Student: The target is a flavodoxin family protein from Acetilactobacillus jinshanensis.

Target sequence: MNQFGIPFGGIFLFWRVLFVKTLFINASIHRHGHVAKMAHTLIGGMPDITVNLIDKNIKQIGQQGSHQDDFAKICQDVKKADVVILGTPVYCLDMSGYLKTFIDRMSEILVNHLPNPFYGKKIDLVINYEVNPEAVKHISVVVECECHDMHIKYGGAVSSLVEAKKRPL

Starting binder: SDDDTAQDERDKLLLAILDELKDQFAVAMKKYEKAAGAGDKKQMERNLRILEKLTVAIKAVQQLELQ

Here is the predicted structure of the unmutated complex.
Amino acid sequence: MNQFGIPFGGIFLFWRVLFVKTLFINASIHRHGHVAKMAHTLIGGMPDITVNLIDKNIKQIGQQGSHQDDFAKICQDVKKADVVILGTPVYCLDMSGYLKTFIDRMSEILVNHLPNPFYGKKIDLVINYEVNPEAVKHISVVVECECHDMHIKYGGAVSSLVEAKKRPL
Amino acid sequence: SDDDTAQDERDKLLLAILDELKDQFAVAMKKYEKAAGAGDKKQMERNLRILEKLTVAIKAVQQLELQ
Repeated sequence: MNQFGIPFGGIFLFWRVLFVKTLFINASIHRHGHVAKMAHTLIGGMPDITVNLIDKNIKQIGQQGSHQDDFAKICQDVKKADVVILGTPVYCLDMSGYLKTFIDRMSEILVNHLPNPFYGKKIDLVINYEVNPEAVKHISVVVECECHDMHIKYGGAVSSLVEAKKRPL
Repeated sequence: SDDDTAQDERDKLLLAILDELKDQFAVAMKKYEKAAGAGDKKQMERNLRILEKLTVAIKAVQQLELQ
């Protein structure tokens, strides 16, 4: 109870959560598929910014010429966000090629000693699998290691709507 | 593809509504804080009611998106 006798309530907690800026980076071929639904459930609403990697032109590490590609634009969105949600299906027991390309380009920031737009951010991972749950652990370890190397807080992985509902953002 | 376009337009509308409600929430919160610092209980209560209504509205829009 503060000096004005104001009750502690959900409004002040809701205020803190409401202004967490969220960026959803979708590495599925489906913009509104299971990956997106899990991400929206984890957030408890709409992401503030959505990036569908299928719509972006991101070169493989080492293939970038003198011009910046869409990876640079996404890094500007990362600077605006407090939390980044990475979403991937399981393709061939691994993350999608879209996500792997993105992660390789994140690593390029470190290798080239560039300013790190991910520094101090949080990454949560969403993984949609159909058959092989073992891929979830593998993908999570890869993302966790990348987060450690880039000074990112890793929030862990969810792989079902039930898990996404239980985990606070 | 036509389903994606319709969902994209719905998402744009919902996000725009949320942005406006969040802006109004921020305004009401600042007015509440100013009233609290001044000891103005009437303005505190007024802005708290506005914050309560905005909370309900924001939650409703978020739940509509999740359907």

All structures and binding effects here are predictions from modelled interfaces, not measurements.

Would D4H be considered an affinity-maturing change?

Tutor: No, it erodes predicted affinity. It replaces an acid in the binder's first helix with histidine. Neither version can be placed reliably on the target, so no contact explains the loss, and the starting design remains the parent.

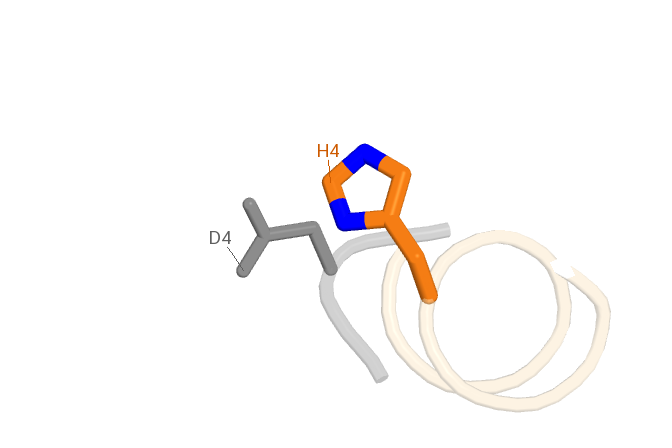
D4H, with the old binder laid onto the new pose, the old side chain gray and the new one orange; target residues, blue in these close-ups, are too distant to be drawn. Dashes in these pictures mark polar contacts in a single prediction; a bond that most other predictions lack is treated as absent in the text.

Student: Does L66S push affinity up or down?

Tutor: Down, by prediction. A greasy side chain at the end of the second helix becomes small and polar. Lost hydrophobic surface could matter, but both poses are uncertain.

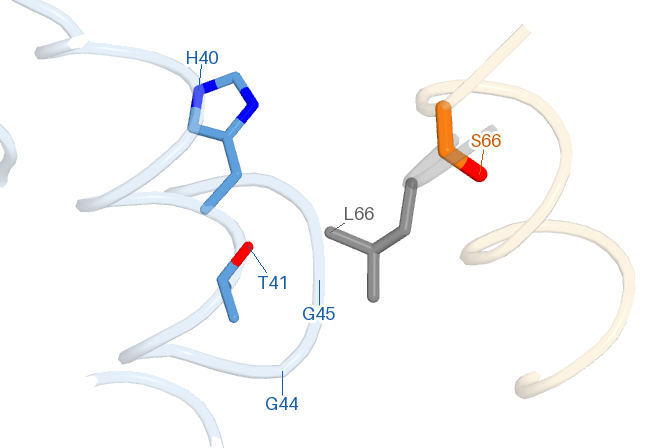
L66S with target His40, Thr41, Gly44 and Gly45.

Student: Might the L51I variant be expected to bind more poorly?

Tutor: No; binding should be similar. This second-helix swap moves a branch while preserving size and greasiness. The docking stays unresolved, and the parent keeps Leu51.

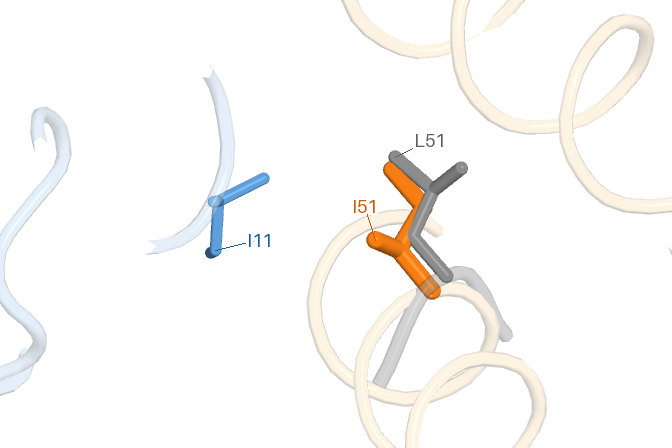
L51I with target Ile11.

Student: Does Y32F reduce binding?

Tutor: No, predicted binding holds. The first-helix ring loses only its hydroxyl. With neither version settling into a dependable pose, that says little about the hydroxyl's role, and Tyr32 stays.

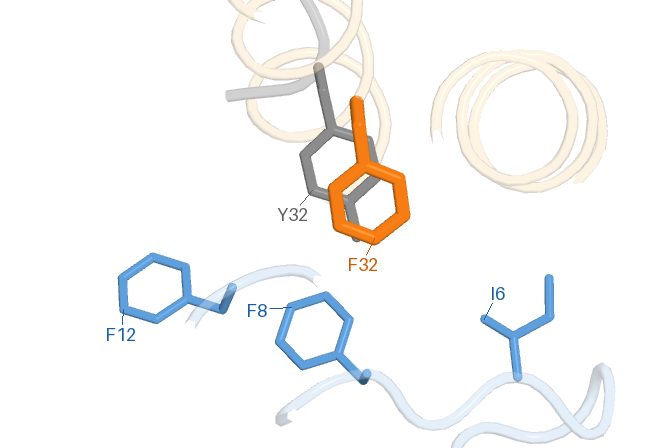
Y32F with target Ile6, Phe8 and Phe12.

Student: Would T55I mature affinity?

Tutor: No, computed affinity stays flat. Isoleucine keeps threonine's branching and drops its polar group, but that second-helix swap leaves the binding mode undefined. It isn't kept.

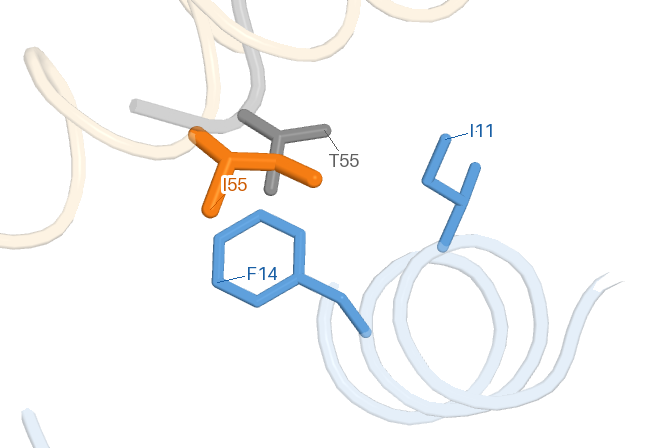
T55I with target Ile11 and Phe14.

Student: I'd welcome your opinion on whether F25H pushes affinity up or down.

Tutor: Down, in the prediction. One ring in the first helix gives way to a more polar one. There are no trustworthy contacts before or after to say why that hurts.

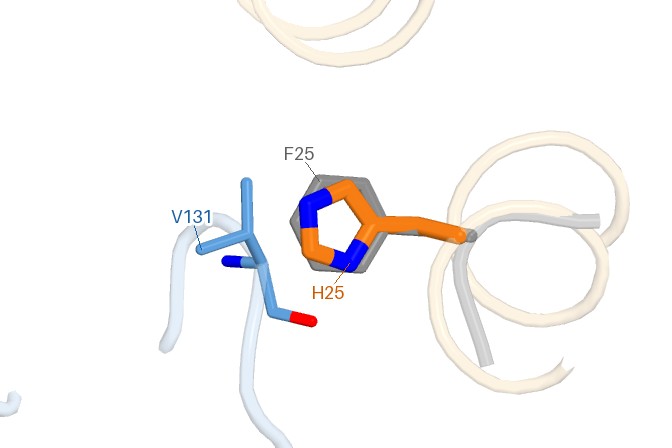
F25H, with the old binder laid onto the new pose and target Val131 drawn.

Student: Might D4R bind more poorly?

Tutor: Yes, poorer binding is expected. The charge reverses, and the placement is still unreliable. Both histidine and arginine trail aspartate here, so the acid may be useful. The parent is unchanged.

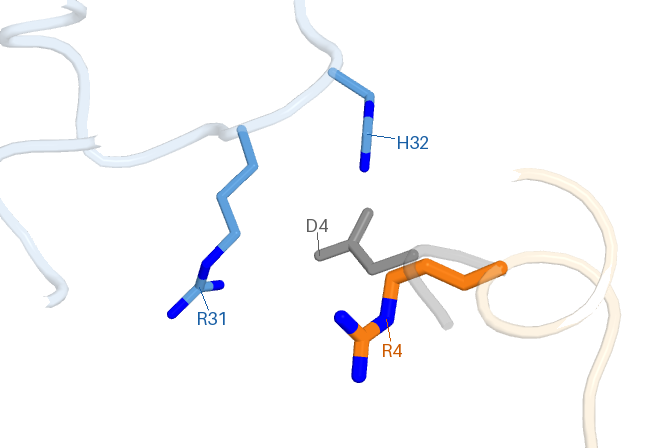
D4R with target Arg31 and His32.

Student: Does F25A reduce binding?

Tutor: No, it increases predicted binding. A credible pose now emerges, with the binder's Ala25 resting against target Trp15. I infer that a ring at this position, whether phenylalanine or histidine, crowds the tryptophan, while a methyl group leaves it room. The F25A design becomes the parent.

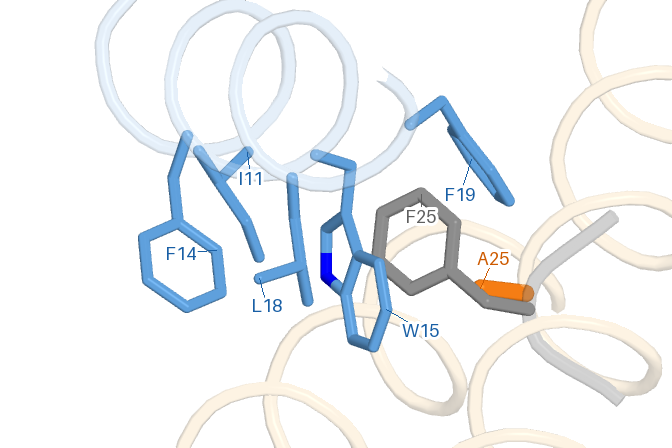
F25A with target Ile11, Phe14, Trp15, Leu18 and Phe19.

Student: Would E33G count as affinity-maturing?

Tutor: No, predicted affinity is about level. The binder's Glu33, in the first helix, only grazes target Phe4, and glycine brushes Phe4 and Ile6. Such marginal contact probably leaves little to lose in this parent. Glu33 stays.

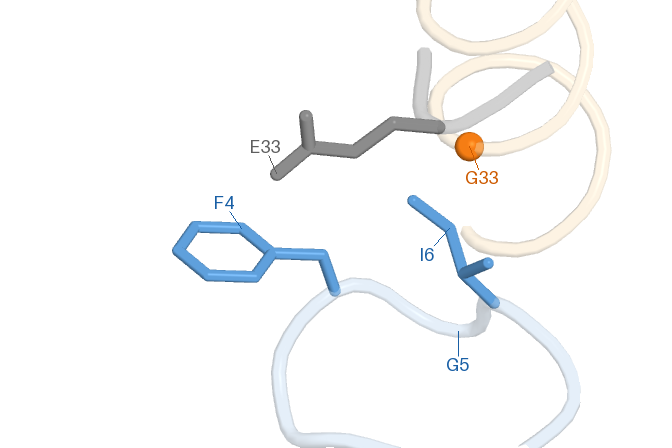
E33G with target Phe4, Gly5 and Ile6.

Student: Which way does K22A move affinity?

Tutor: Far down, by prediction. The binder's Lys22, in the first helix, lies against target Leu18 and Phe19 and forms a salt bridge with target Asp48. Lysine suits that spot because it has a greasy stem and a charged tip. Alanine has neither the reach nor the charge, and the pose becomes unreliable.

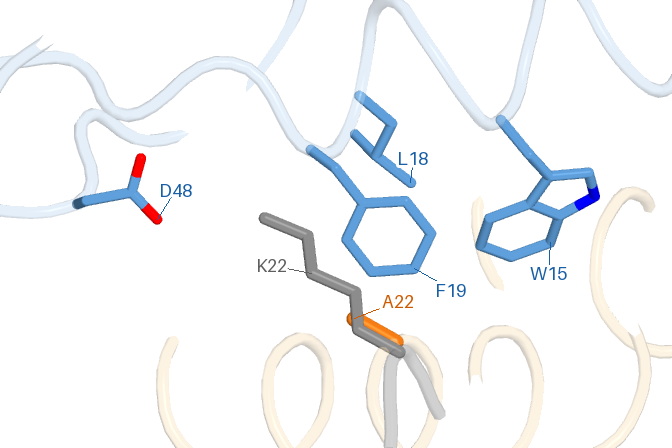
K22A with target Trp15, Leu18, Phe19 and Asp48.

Student: Might L14D be expected to bind more poorly?

Tutor: Yes, it should bind less well. The binder's Leu14, in the first helix, just skims target Met46, and with aspartate there is no clear docking. So light a contact hardly explains the loss. A charge may be unwelcome beside methionine, or aspartate may weaken the helix.

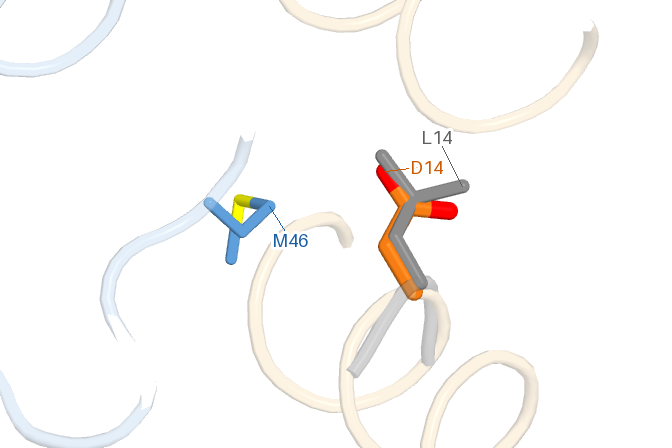
L14D with target Met46.

Student: Does Q62L reduce binding?

Tutor: No, it greatly increases predicted binding. The binder's Gln62, in the second helix, lightly touches target Leu18 and Gly44; leucine does the same and also grazes Gly45. Farther away, binder Met29 now leans on target Arg16, and binder Glu33 forms a salt bridge with that arginine. The local change is small for such a gain, so perhaps a nonpolar residue near target Leu18 helps the whole binder seat better. The new parent carries F25A and Q62L.

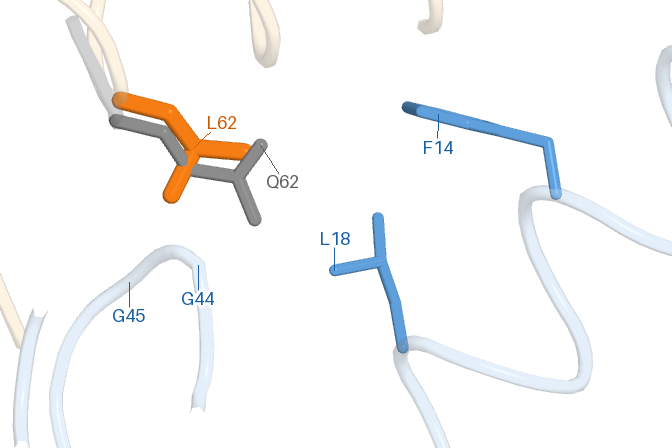
Q62L with target Phe14, Leu18, Gly44 and Gly45.

Student: Would K22E be an affinity-maturing change?

Tutor: No, it severely erodes predicted affinity. In this parent, Lys22 hydrogen-bonds to the backbone of target Leu18, besides contacting Leu18 and Phe19 and pairing with Asp48. Glutamate would bring a negative charge toward that aspartate, and no firm pose survives. Since alanine also does badly, losing the lysine seems damaging even without repulsion.

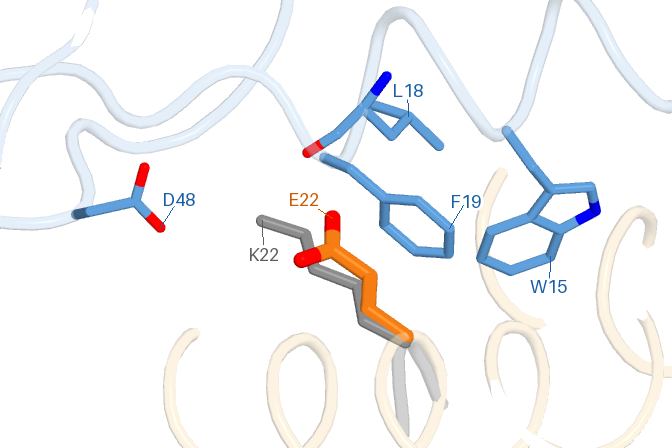
K22E, with the variant laid onto the earlier design's pose and target Trp15, Leu18, Phe19 and Asp48 drawn.

Student: And does D11T push affinity up or down?

Tutor: Sharply down, the prediction says. The binder's Asp11 sits against target Met46, while the threonine variant has no dependable placement. That contact doesn't explain a need for an acid. Threonine's branched shape might fit poorly or strain the first helix.

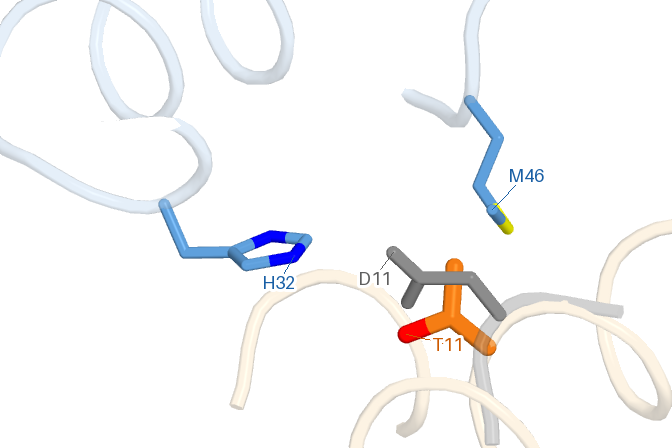
D11T, with the variant laid onto the earlier design's pose and target His32 and Met46 drawn.

Student: Might L51M bind more poorly?

Tutor: Yes, much poorer binding is expected. The binder's Leu51 nestles among target Ile11, Phe12 and Trp15, and methionine leaves the docking uncertain. Both are hydrophobic, so this patch may prefer a compact, branched side chain to a long, flexible one. The neutral isoleucine round is compatible with that, though its parent had no settled pose.

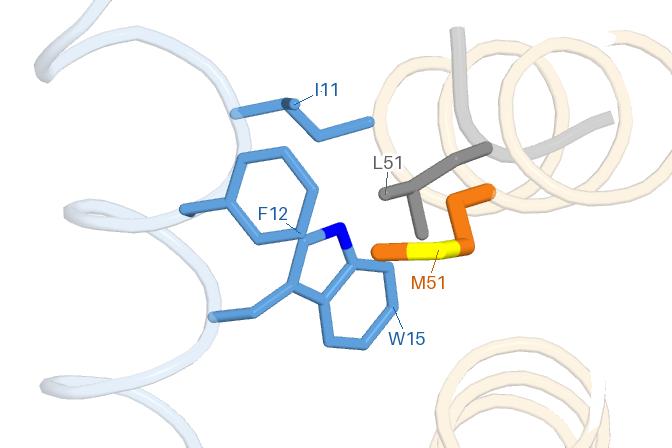
L51M with target Ile11, Phe12 and Trp15.

Student: Does E65Q reduce binding?

Tutor: Yes, it reduces predicted binding drastically. The binder's Glu65, late in the second helix, hydrogen-bonds to target His40 and rests on Met46. Glutamine is nearly the same shape and can also hydrogen-bond, yet the pose is no longer reliable. That suggests the charged carboxylate matters.

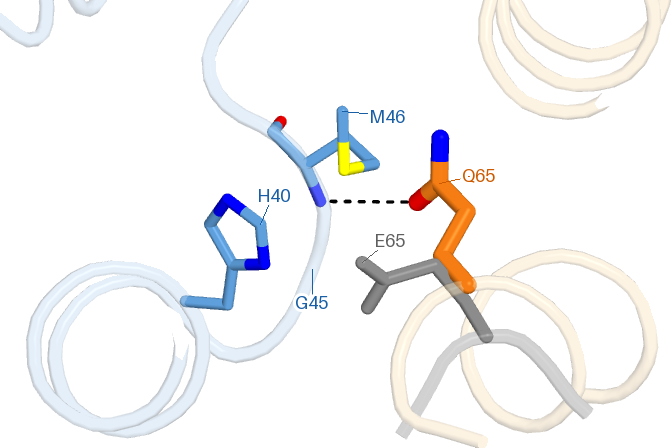
E65Q with target His40, Gly45 and Met46.

Student: Would you call I58K affinity-maturing?

Tutor: No, computed affinity falls steeply. The binder's Ile58, midway along the second helix, fits against Phe14, Trp15 and Leu18 on a target helix. Lysine would put a charge in that oily cluster with no evident partner, which probably explains why the variant finds no convincing pose.

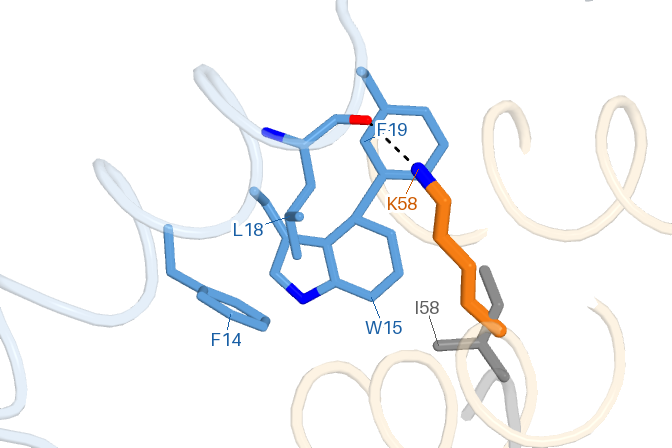
I58K with target Phe14, Trp15, Leu18 and Phe19.

Student: What is your opinion of E65M: affinity up or down?

Tutor: A long way down, as modelled. Methionine lies against target Gly45 and Met46 but gives up the hydrogen bond to His40. Elsewhere, binder Leu18 loses contact with target Met46, and binder Leu51 with target Trp15. As with glutamine, removing the carboxylate seems to unsettle the interface, and greasy contact doesn't compensate. The parent keeps Glu65.

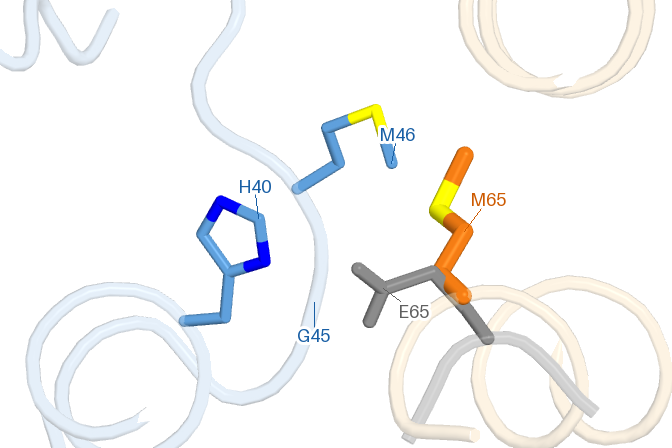
E65M with target His40, Gly45 and Met46.

Student: Might L18R be expected to bind more poorly?

Tutor: No; it should bind far better. The binder's Leu18, in the first helix, simply rests on target Met46. Arginine hydrogen-bonds to that residue's backbone and forms a salt bridge with target Asp48. A long, positive side chain plausibly suits a loop offering both a backbone carbonyl and an acid.

Other contacts shift too. Binder Leu62 settles onto target Leu18, and binder Leu66 onto target Gly45. Binder Glu65 trades its hydrogen bond with target His40 for one with the Met46 backbone, so His40 is apparently not an essential partner. L18R is carried forward.

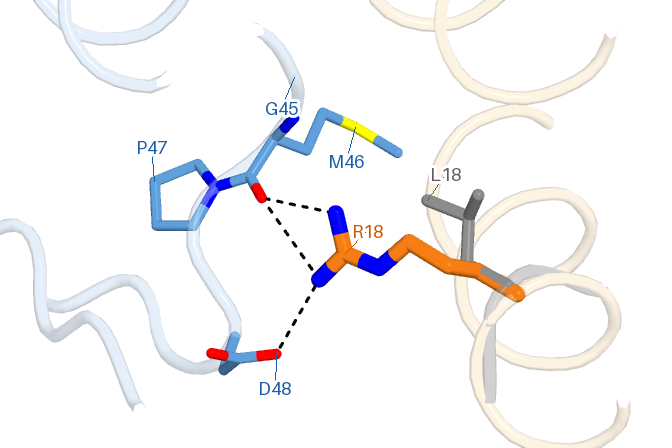
L18R with target Gly45, Met46, Pro47 and Asp48.

Student: Which design is best overall?

Tutor: The one combining F25A, Q62L and L18R. It is predicted to bind far better than the start, with a confidently modelled interface.

Final binder: SDDDTAQDERDKLLLAIRDELKDQAAVAMKKYEKAAGAGDKKQMERNLRILEKLTVAIKAVLQLELQ

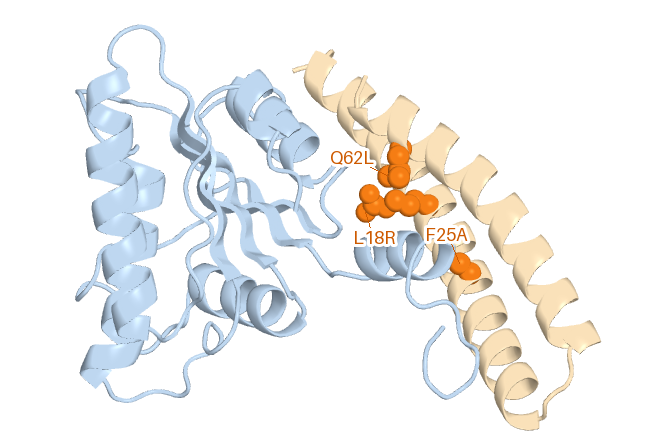
The final complex, with the target pale blue, the binder pale orange and the side chains that differ from the start as orange spheres.

Student: So what does this target want from a binder?

Tutor: The predictions favor a close hydrophobic fit along the target helix bearing Ile11, Phe12, Phe14, Trp15, Leu18 and Phe19. On the binder, that means a small Ala25 beside the tryptophan and branched, nonpolar Leu51, Ile58 and Leu62. Binder Met29, Tyr32, Leu54 and Thr55 add to that surface, though these rounds don't establish how much.

They also favor long, positive side chains at binder positions 18 and 22, both pairing with target Asp48. Around target Met46, they prefer the binder's Asp11, Leu14 and Glu65, with Leu66 nearby at His40, Gly44 and Gly45. At the edges, binder Asp4 pairs with target Arg31, and binder Glu33 with target Arg16, although glycine at 33 was tolerated before that bridge appeared.

In the binder, the predictions argue against a ring at 25, a shortened or acidic side chain at 22, a charge at 14 or 58, methionine at 51, threonine at 11 and removal of the acid at 65. Less securely, they discourage serine at 66 and histidine or arginine at 4.